Our target is a toxin of the RelE/ParE family, from a type II toxin-antitoxin system in Pseudomonadota, and our binder is an antibody Fv.

The target sequence: MKIVYLESAGDDLLWMRQYYESVFPEGRSRAQKQFHAVENLLLANPFIGHETHRKSVREFSIPKTPFSFIYRVWPERIEVLRVWDERQNRSILDD

The starting binder: VH: EVQLVESGGGLVQPGGSLRLSCAASGFSISDDSIHWVRQAPGKGLEWVAEFNPYLDKTYYADSVKGRFTISADTSKNTAYLQMNSLRAEDTAVYYCARGELFPPRESGTSDFDYWGQGTLVTVSS VL: DIQMTQSPSSLSASVGDRVTITCRASQSIDKYLAWYQQKPGKAPKLLIYSTSTLNSGVPSRFSGSRSGTDFTLTISSLQPEDFATYYCQQGYSRPSTFGQGTKVEIK

Computed backbone of the complex, before any changes:
């Protein structure tokens, strides 16, 4: 079982990098620990995220950050579709 | 504040050995990659080696493969470049640089967001 | 290995001028192109990553763009502190490779 970040998450990951470089740099170390802890949690418990209105798509919040994994589960991998900043308009996420 | 400080450069004869150190602060070398990039006098930049703690792998340029070894001591937050069988063409300023591994990229390897000041290695008889 | 061909090798310009430096990849590198500034006797400094994203603290007069495998660094209004050598770098595949550099001199 492995985690794969899809191209659809690419801009989200860029925003996350910019956020912790420019907006909240003192939070980067904690966010990195939380991000890795959630990756490990999802690998051990792929279905722990709550279901969304989209078939097979789940959401799991990264504690103490504004970000969530939007993902789906395959037998051999977890596909991360988005790493969503929850402070944004969620109608963008549904596109 | 992220900082990288190289040390261990100097004058060495061809065929000799030298160990460079890269002391990191403001981040853990268990969290981000460390790269060595060299610059021969009056020349451009050449990537040399990478320690990637996330993949648990090391990578080398073909020009140094088998002669150079990158390693890390997480208790000292320090990376090393062991350089053996040195040649005149290894003469350069050696920089260590951080490759950011958080957040991950969906594709590709790394850019280098923080650099040390460099340490000069001269290989001459 | 992916070769990065940078042009021009040097240029001279006046304060206030728009300066353009180009970098061509020998094959597709997607968006994984960074730009660095290096002043004499100093380490390189990351200006732009992922083609067009400014690194923290970099002035907005710097910008990056792409057309296929051709990448461009633009300085919209050259300042005296922009005297330096500029390098592009691909972060798409190992080994990572740099362009040969462009020396920018202020008249």
């Amino acid at each position: 079982m492995k985690i794969v970040y899809l191209e659809s998450a690419g801009d989200d990951l860029l925003w996350m990098r910019q956020y912790y470089e420019s907006v909240f740099p003192e939070g980067r170390s904690r966010a990195q620990k939380q991000f890795h802890a959630v990756e490990n949690l999802l690998l051990a418990n792929p279905f722990i995220g709550h279901e969304t209105h989209r078939k097979s798509v789940r959401e799991f919040s990264i504690p103490k950050t504004p970000f969530s994994f939007i993902y789906r589960v395959w037998p051999e991998r977890i596909e991360v579709l988005r790493v969503w900043d929850e402070r944004q308009n969620r109608s963008i996420l549904d596109d | 504040e992220v900082q990288l400080v190289e040390s261990g450069g100097g004058l060495v004869q061809p065929g000799g050995s030298l160990r460079l150190s890269c002391a990191a602060s403001g981040f853990s070398i268990s969290d981000d990659s460390i790269h060595w990039v060299r610059q021969a006098p009056g020349k451009g930049l050449e990537w040399v080696a990478e320690f990637n703690p996330y993949l648990d792998k090391t990578y080398y340029a073909d020009s140094v493969k088998g002669r150079f070894t990158i390693s890390a001591d997480t208790s000292k937050n320090t990376a090393y470049l062991q350089m053996n069988s040195l040649r005149a063409e290894d003469t350069a300023v050696y920089y260590c640089a951080r490759g950011e591994l958080f957040p991950p990229r969906e594709s590709g390897t790394s850019d280098f967001d923080y650099w040390g000041q460099g340490t000069l290695v001269t290989v001459s008889s | 290995d992916i070769q990065m061909t940078q042009s021009p090798s040097s240029l001279s310009a006046s304060v206030g001028d728009r300066v353009t430096i180009t970098c061509r990849a020998s094959q597709s590198i997607d968006k994984y192109l960074a730009w660095y500034q290096q002043k004499p006797g100093k380490a390189p400094k990351l200006l732009i990553y992922s083609t067009s994203t400014l690194n923290s603290g970099v002035p907005s007069r710097f910008s990056g763009s792409r057309s296929g495998t051709d990448f461009t660094l633009t300085i919209s209004s050259l300042q005296p502190e922009d005297f330096a050598t500029y390098y592009c770098q691909q972060g798409y595949s190992r080994p990572s490779t740099f362009g040969q550099g462009t020396k920018v001199e202020i008249k």

The site is mostly helical. One stretch of the target runs from E7 to S22, a second from R28 to E39, and Y5 and L6 lie alongside in a strand and a loop. Binder residues carry HC or LC, for heavy or light chain, and unprefixed residues belong to the target. Numbering is sequential along each chain.

Every structure and effect here is a model's prediction, plausible but never measured. We compare each design with the parent, meaning the best design so far.

## Design 1

We begin with HC D113Q and LC K31F. HC D113, in CDR-H3, sits near the like-charged E21, while LC K31, in CDR-L1, grazes G10, D11 and L14. This pair is predicted to weaken binding, so we keep the parent.

The glutamine hardly reaches the target, and the phenylalanine rests against E7 and G10. The binder shifts, and HC F102 loses its backbone hydrogen bond to R28, which may outweigh any relief from repulsion.

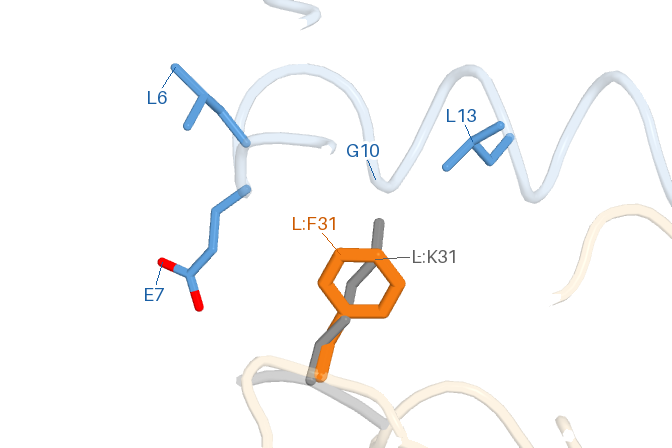
LC K31F near L6, E7, G10 and L13, with the old binder laid onto the new pose; close-ups show old side chains in gray, new ones in orange and target residues in blue. The close-ups each come from a single predicted structure, whose polar contacts are dashed; only those that persist from model to model count as bonds in the text.

## Design 2

Next is HC E100Y/D111Y, in CDR-H3. HC E100 forms salt bridges with R17 and R28 but lies close to E21, and HC D111 pairs with R17. Applied to this binder, the substitutions are predicted to be detrimental, and the parent stays.

Both tyrosines lie against R17, with HC Y111 hydrogen-bonding to it and HC Y100 also reaching R28. But the salt bridges are gone and the pose moves. Perhaps two rings crowd this polar patch.

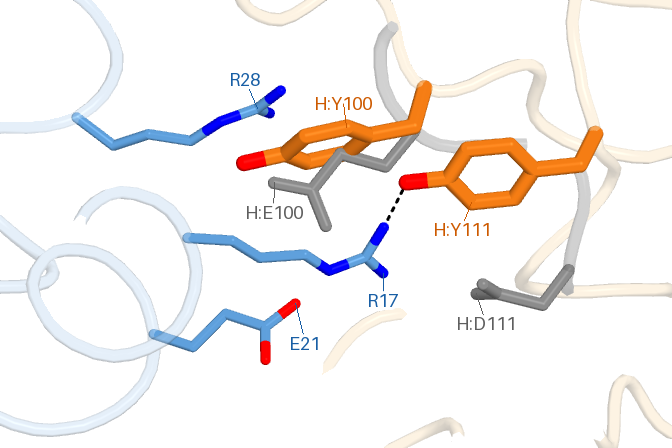
HC E100Y/D111Y with R17, E21 and R28.

## Design 3

Now take HC Y54D/P103R. HC Y54, in CDR-H2, hydrogen-bonds to E39, and HC P103, in CDR-H3, nestles against L13, M16 and R17. Here's the takeaway: predicted binding deteriorates, and we keep the parent.

The aspartate finds hydrogen bonds to Q32 and H36, but the arginine leaves the proline's niche and only brushes F35, H36 and E39 as the binder shifts. A long, charged side chain probably suits that greasy spot poorly.

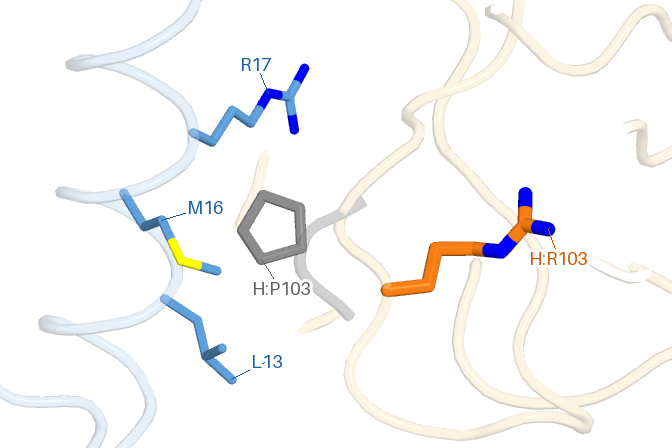
HC P103R with L13, M16 and R17.

## Design 4

Here we combine HC D31N with LC Y49R. HC D31, in CDR-H1, touches Q32 and makes a backbone hydrogen bond to it. LC Y49, a framework residue, covers L14 and R17 and hydrogen-bonds to E21. Together they greatly weaken predicted binding and are dropped.

The model cannot place this binder reliably, so there are no contacts to read. An arginine facing R17 could be repelled, but that is conjecture.

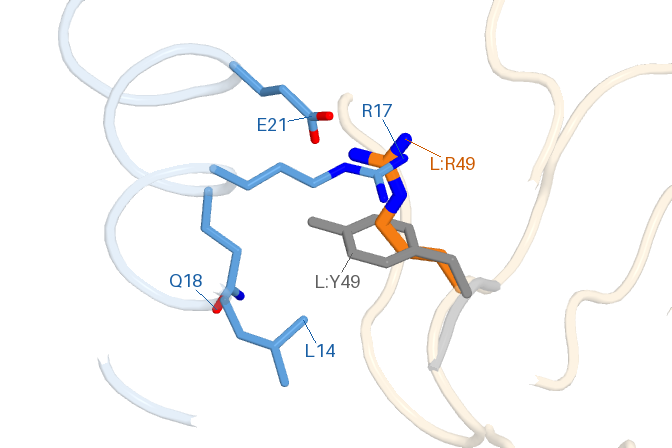
LC Y49R, laid onto the parent's pose, with L14, R17, Q18 and E21.

## Design 5

This design has HC E106H and LC Y49E. HC E106, in CDR-H3, lies along Y5, L6, E7 and G10, and LC Y49 spans L14, R17 and E21. We expect the pair to be detrimental to binding, so the parent stands.

The histidine hydrogen-bonds to the backbone of Y5 and E7. The glutamate gains a salt bridge with R17, but it sits near E21 and no longer covers L14. The bridges from HC D111 to R17 and HC D32 to R28 also disappear, so the new charge pair seems to come at too high a price.

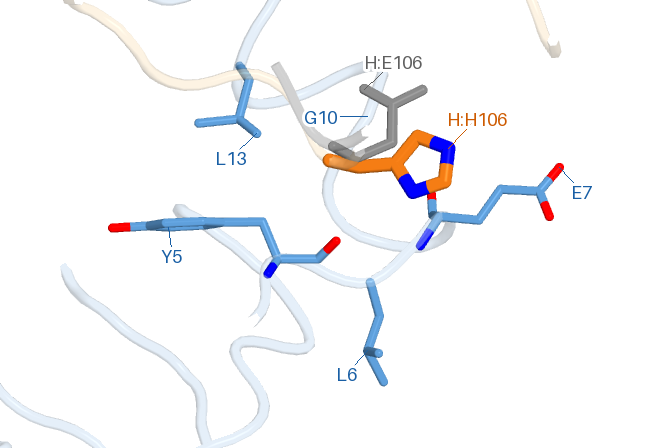
HC E106H with Y5, L6, E7, G10 and L13.

## Design 6

Consider HC R98H/D113Y. Both original CDR-H3 residues face a like charge, HC R98 near R28 and HC D113 near E21. The takeaway is that modelled binding deteriorates, and the parent stays.

The histidine makes no lasting contact. The tyrosine leans on R17 and hydrogen-bonds to it, while HC D111 loses its salt bridge there. Removing repulsion may not help when it disturbs a neighbouring attraction.

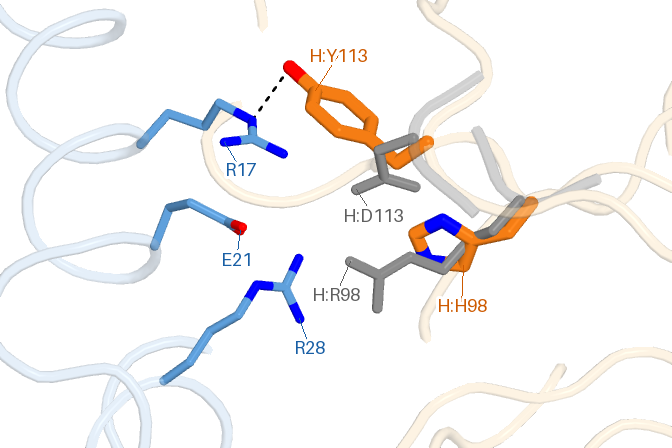
HC R98H/D113Y with R17, E21 and R28.

## Design 7

Next comes HC R98Y/E106W, replacing the arginine near R28 and the glutamate that runs from Y5 to G10. These substitutions are predicted to weaken binding sharply, and neither is kept.

No dependable pose emerges. Large rings might distort CDR-H3, though we have no contacts to confirm it.

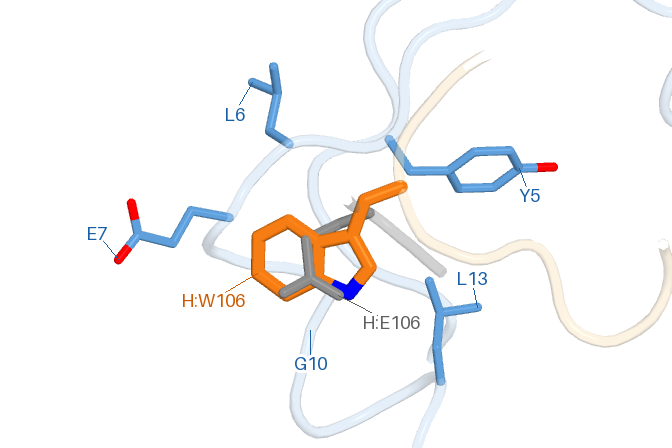
HC E106W with Y5, L6, E7, G10 and L13.

## Design 8

HC P103R returns, now with LC T53V in CDR-L2. The proline sits against L13, M16 and R17, and the threonine against Q18. In this binder, the combination is predicted to be detrimental, and we keep the parent.

The valine touches L14 instead. As in design 3, the arginine drifts toward F35, H36 and E39, the pose shifts, and HC F102 loses its bond to R28. The repetition casts suspicion on HC P103R, although we never see it alone.

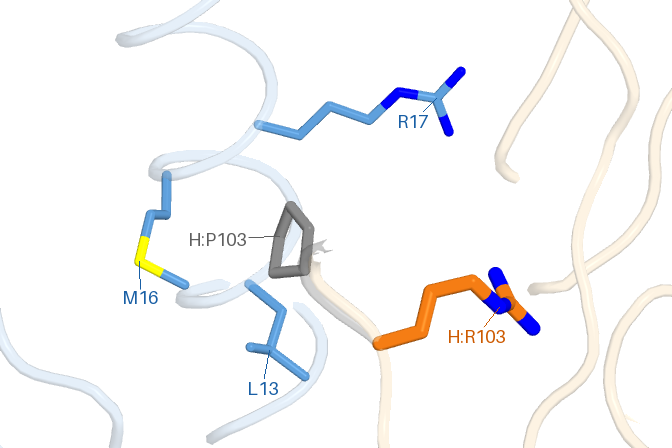
HC P103R with L13, M16 and R17.

## Design 9

Now we have HC P103F/E106L, changing the proline on L13, M16 and R17 and the glutamate beside Y5, L6, E7 and G10. Here's the takeaway: computed binding deteriorates badly, so the parent remains.

The phenylalanine retains only L13, and the leucine just skims Y5. Next door, HC F102 loses both F35 and its hydrogen bond to R28. Proline restricts the backbone, so it may be holding this loop in shape.

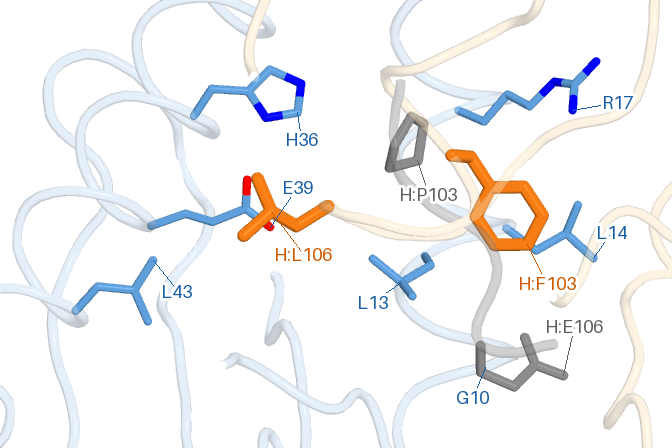
HC P103F/E106L with nearby target residues, including G10, L13, L14 and R17.

## Design 10

We turn to HC F102I and LC T53D. HC F102, in CDR-H3, is surrounded by M16, Y20, R28, A31, Q32 and F35, with its backbone bonded to R28. LC T53 touches Q18. The pair greatly weakens predicted binding and is set aside.

The model finds no trustworthy placement. A smaller, branched isoleucine plausibly underfills the ring's pocket, but the aspartate may contribute too.

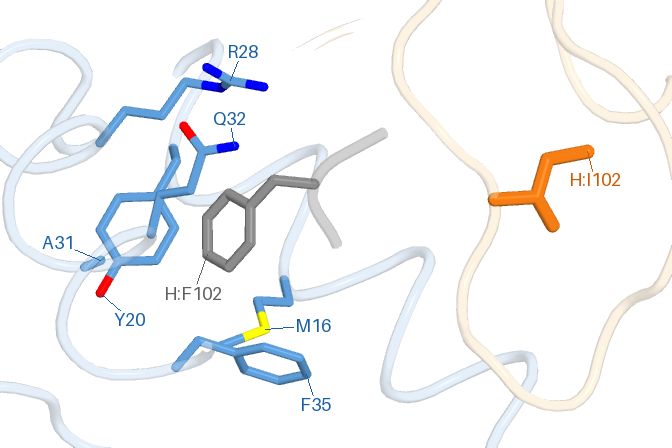
HC F102I, laid onto the parent's pose, with M16, Y20, R28, A31, Q32 and F35.

## Design 11

In HC E100K/F102L, we change the glutamate bridging R17 and R28 and the ring lodged between the helical stretches. Applied to this binder, the pair is predicted to be strongly detrimental, and the parent stays.

The lysine pairs with E21 but faces the positive R28. The leucine keeps only Y20 and Q32, and the binder shifts. Again, the pocket seems to need more than an aliphatic side chain offers.

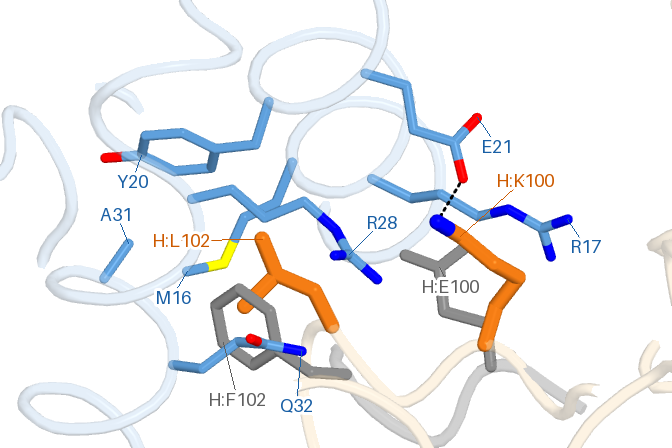
HC E100K/F102L with M16, R17, Y20, E21, R28, A31 and Q32.

## Design 12

Over in CDR-L2, we have LC S50A/S56D. These serines touch L14 and E21, respectively. The takeaway is that predicted binding holds about steady, and we stay with the parent.

The alanine still meets L14, while the aspartate leaves E21 and only grazes S22. Neither hydroxyl appears essential.

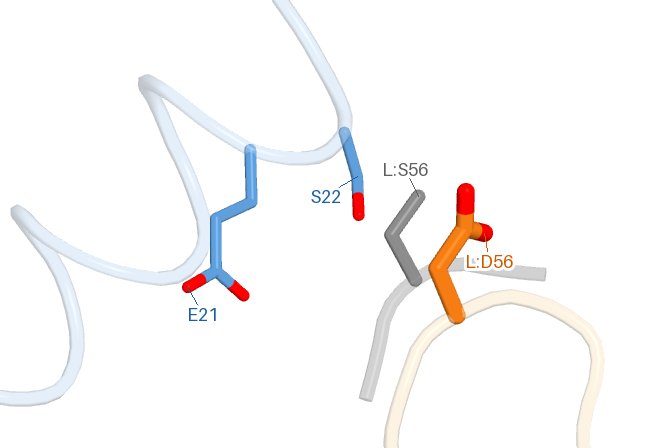
LC S56D with E21 and S22.

## Design 13

Next is HC D32E/D111Y. HC D32, in CDR-H1, forms a salt bridge with R28, and HC D111 forms one with R17. This pair is expected to weaken binding severely, so it is dropped.

The pose is too uncertain to interpret. Lengthening one acid and removing the other may unsettle the hold on both arginines.

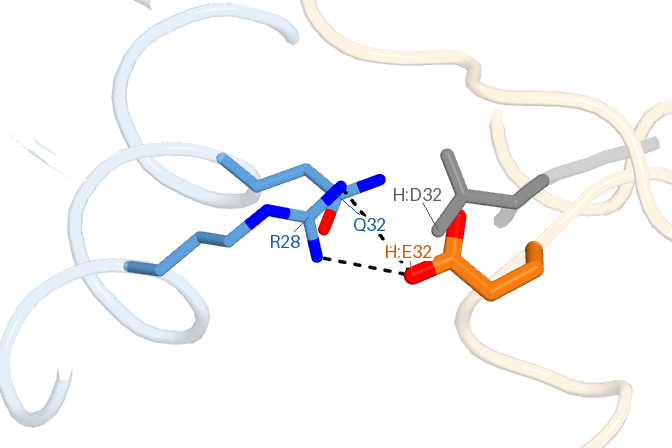
HC D32E with R28 and Q32.

## Design 14

Here are HC Y54T and LC K31M. The tyrosine hydrogen-bonds to E39, and the lysine lightly touches G10, D11 and L14. The model predicts them to be detrimental to binding, and the parent stands.

The threonine contacts H36 but not E39, and the methionine rests on G10. Meanwhile HC E106 comes away from Y5, E7 and G10. Both ends of the interface seem to loosen.

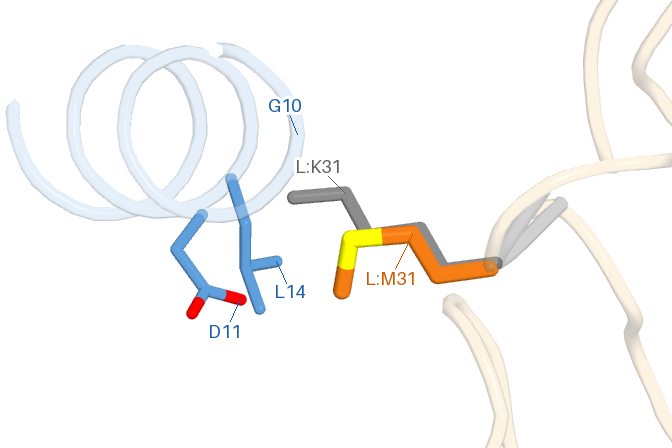
LC K31M with G10, D11 and L14, the old binder laid onto the new pose.

## Design 15

Now take HC Y54R/E100Q. HC Y54 hydrogen-bonds to E39, and HC E100 bridges R17 and R28 while sitting near E21. Here's the takeaway: predicted binding improves, and this becomes the parent.

The arginine lies against H36 and forms a salt bridge with E39. The glutamine only lightly touches R17, E21 and R28, giving up its salt bridges but also the repulsion from E21. A neutral amide may suit these mixed charges, though we cannot divide the credit between the substitutions.

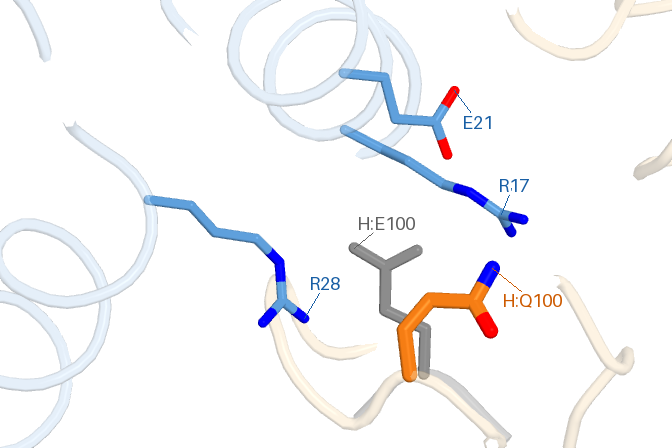
HC E100Q with R17, E21 and R28.

## Design 16

To that parent we add HC D31E/E106L. HC D31 touches Q32 and bonds to it through the backbone, and HC E106 now touches only Y5. The pair is predicted to strengthen binding, so we carry both forward.

The glutamate preserves the Q32 contacts, and the leucine meets Y5 and E7, although HC P104 loses L13. Removing an acid beside E7 may help, but the contacts explain little. HC E106L also appeared in design 9, which points toward HC P103F as the trouble there.

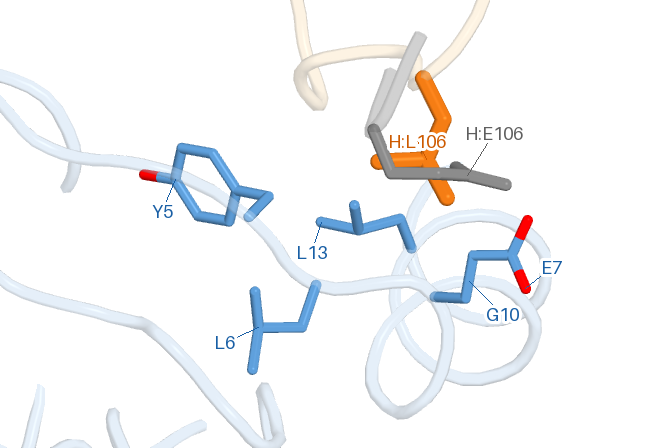
HC E106L with Y5, L6, E7, G10 and L13.

## Design 17

Consider HC Q100E/P103F. In the current parent, HC Q100 hydrogen-bonds to both E21 and R28, and HC P103 still sits against L13, M16 and R17. Applied to this binder, the pair is predicted to be highly detrimental, and we keep the parent.

The glutamate regains the R28 salt bridge but gives up the bond to E21. The phenylalanine contacts M16, R17 and Y20, and HC F102 again loses its backbone bond to R28. Either substitution could be disturbing the loop.

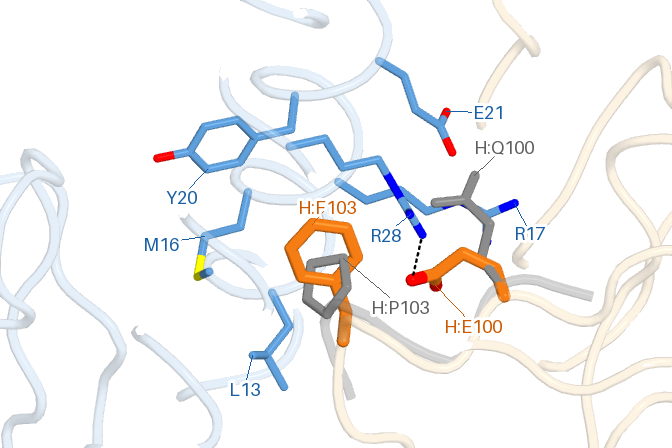
HC Q100E/P103F with L13, M16, R17, Y20, E21 and R28.

## Design 18

This design is HC E31S/Q100D, changing the glutamate against Q32 and the glutamine linking E21 and R28. The takeaway is that modelled binding deteriorates steeply, and the parent stays.

The serine keeps the backbone bond to Q32 but loses the packing. The aspartate pairs with R28 alone, and the HC F102 bond to R28 disappears. An amide can donate and accept hydrogen bonds, which probably serves this spot better than an acid does.

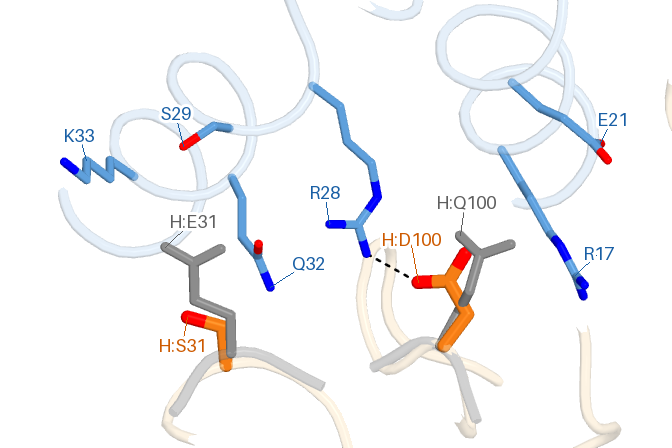
HC E31S/Q100D with R17, E21, R28, S29, Q32 and K33.

## What this target wants

The best overall is design 16, carrying HC D31E/Y54R/E100Q/E106L. It is predicted to bind far better than the starting antibody, and the model is confident of its interface.

Its sequence: VH: EVQLVESGGGLVQPGGSLRLSCAASGFSISEDSIHWVRQAPGKGLEWVAEFNPRLDKTYYADSVKGRFTISADTSKNTAYLQMNSLRAEDTAVYYCARGQLFPPRLSGTSDFDYWGQGTLVTVSS VL: DIQMTQSPSSLSASVGDRVTITCRASQSIDKYLAWYQQKPGKAPKLLIYSTSTLNSGVPSRFSGSRSGTDFTLTISSLQPEDFATYYCQQGYSRPSTFGQGTKVEIK

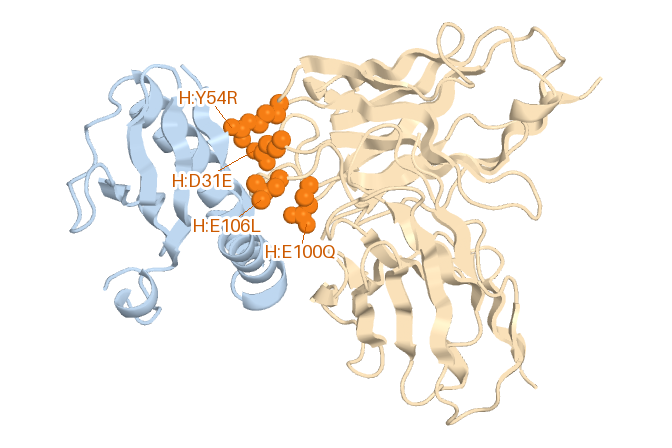
The final complex, with the target in pale blue, the binder in pale orange and the side chains that differ from the start as orange spheres.

The predictions favor a CDR-H3 core with an aromatic HC F102 among M16, Y20, A31 and F35, its backbone bonded to R28. Beside it, they favor the compact HC P103 against L13, M16 and R17, and HC P104 stays against Y5 and F35.

Around that core, they favor the acids HC D32 for R28 and HC D111 for R17, with a neutral HC Q100 between E21 and R28. At the edges, they favor positive HC R54 facing E39 and LC K31 facing D11, along with HC E31 against Q32, a leucine at HC 106 against Y5, and the LC Y49 ring over L14 and R17.

They argue against shrinking HC F102, enlarging HC P103, putting a charge or a ring at HC 100, or gaining a new contact to R17 at the expense of HC D111. Since every substitution came with a partner, each of these preferences remains an inference.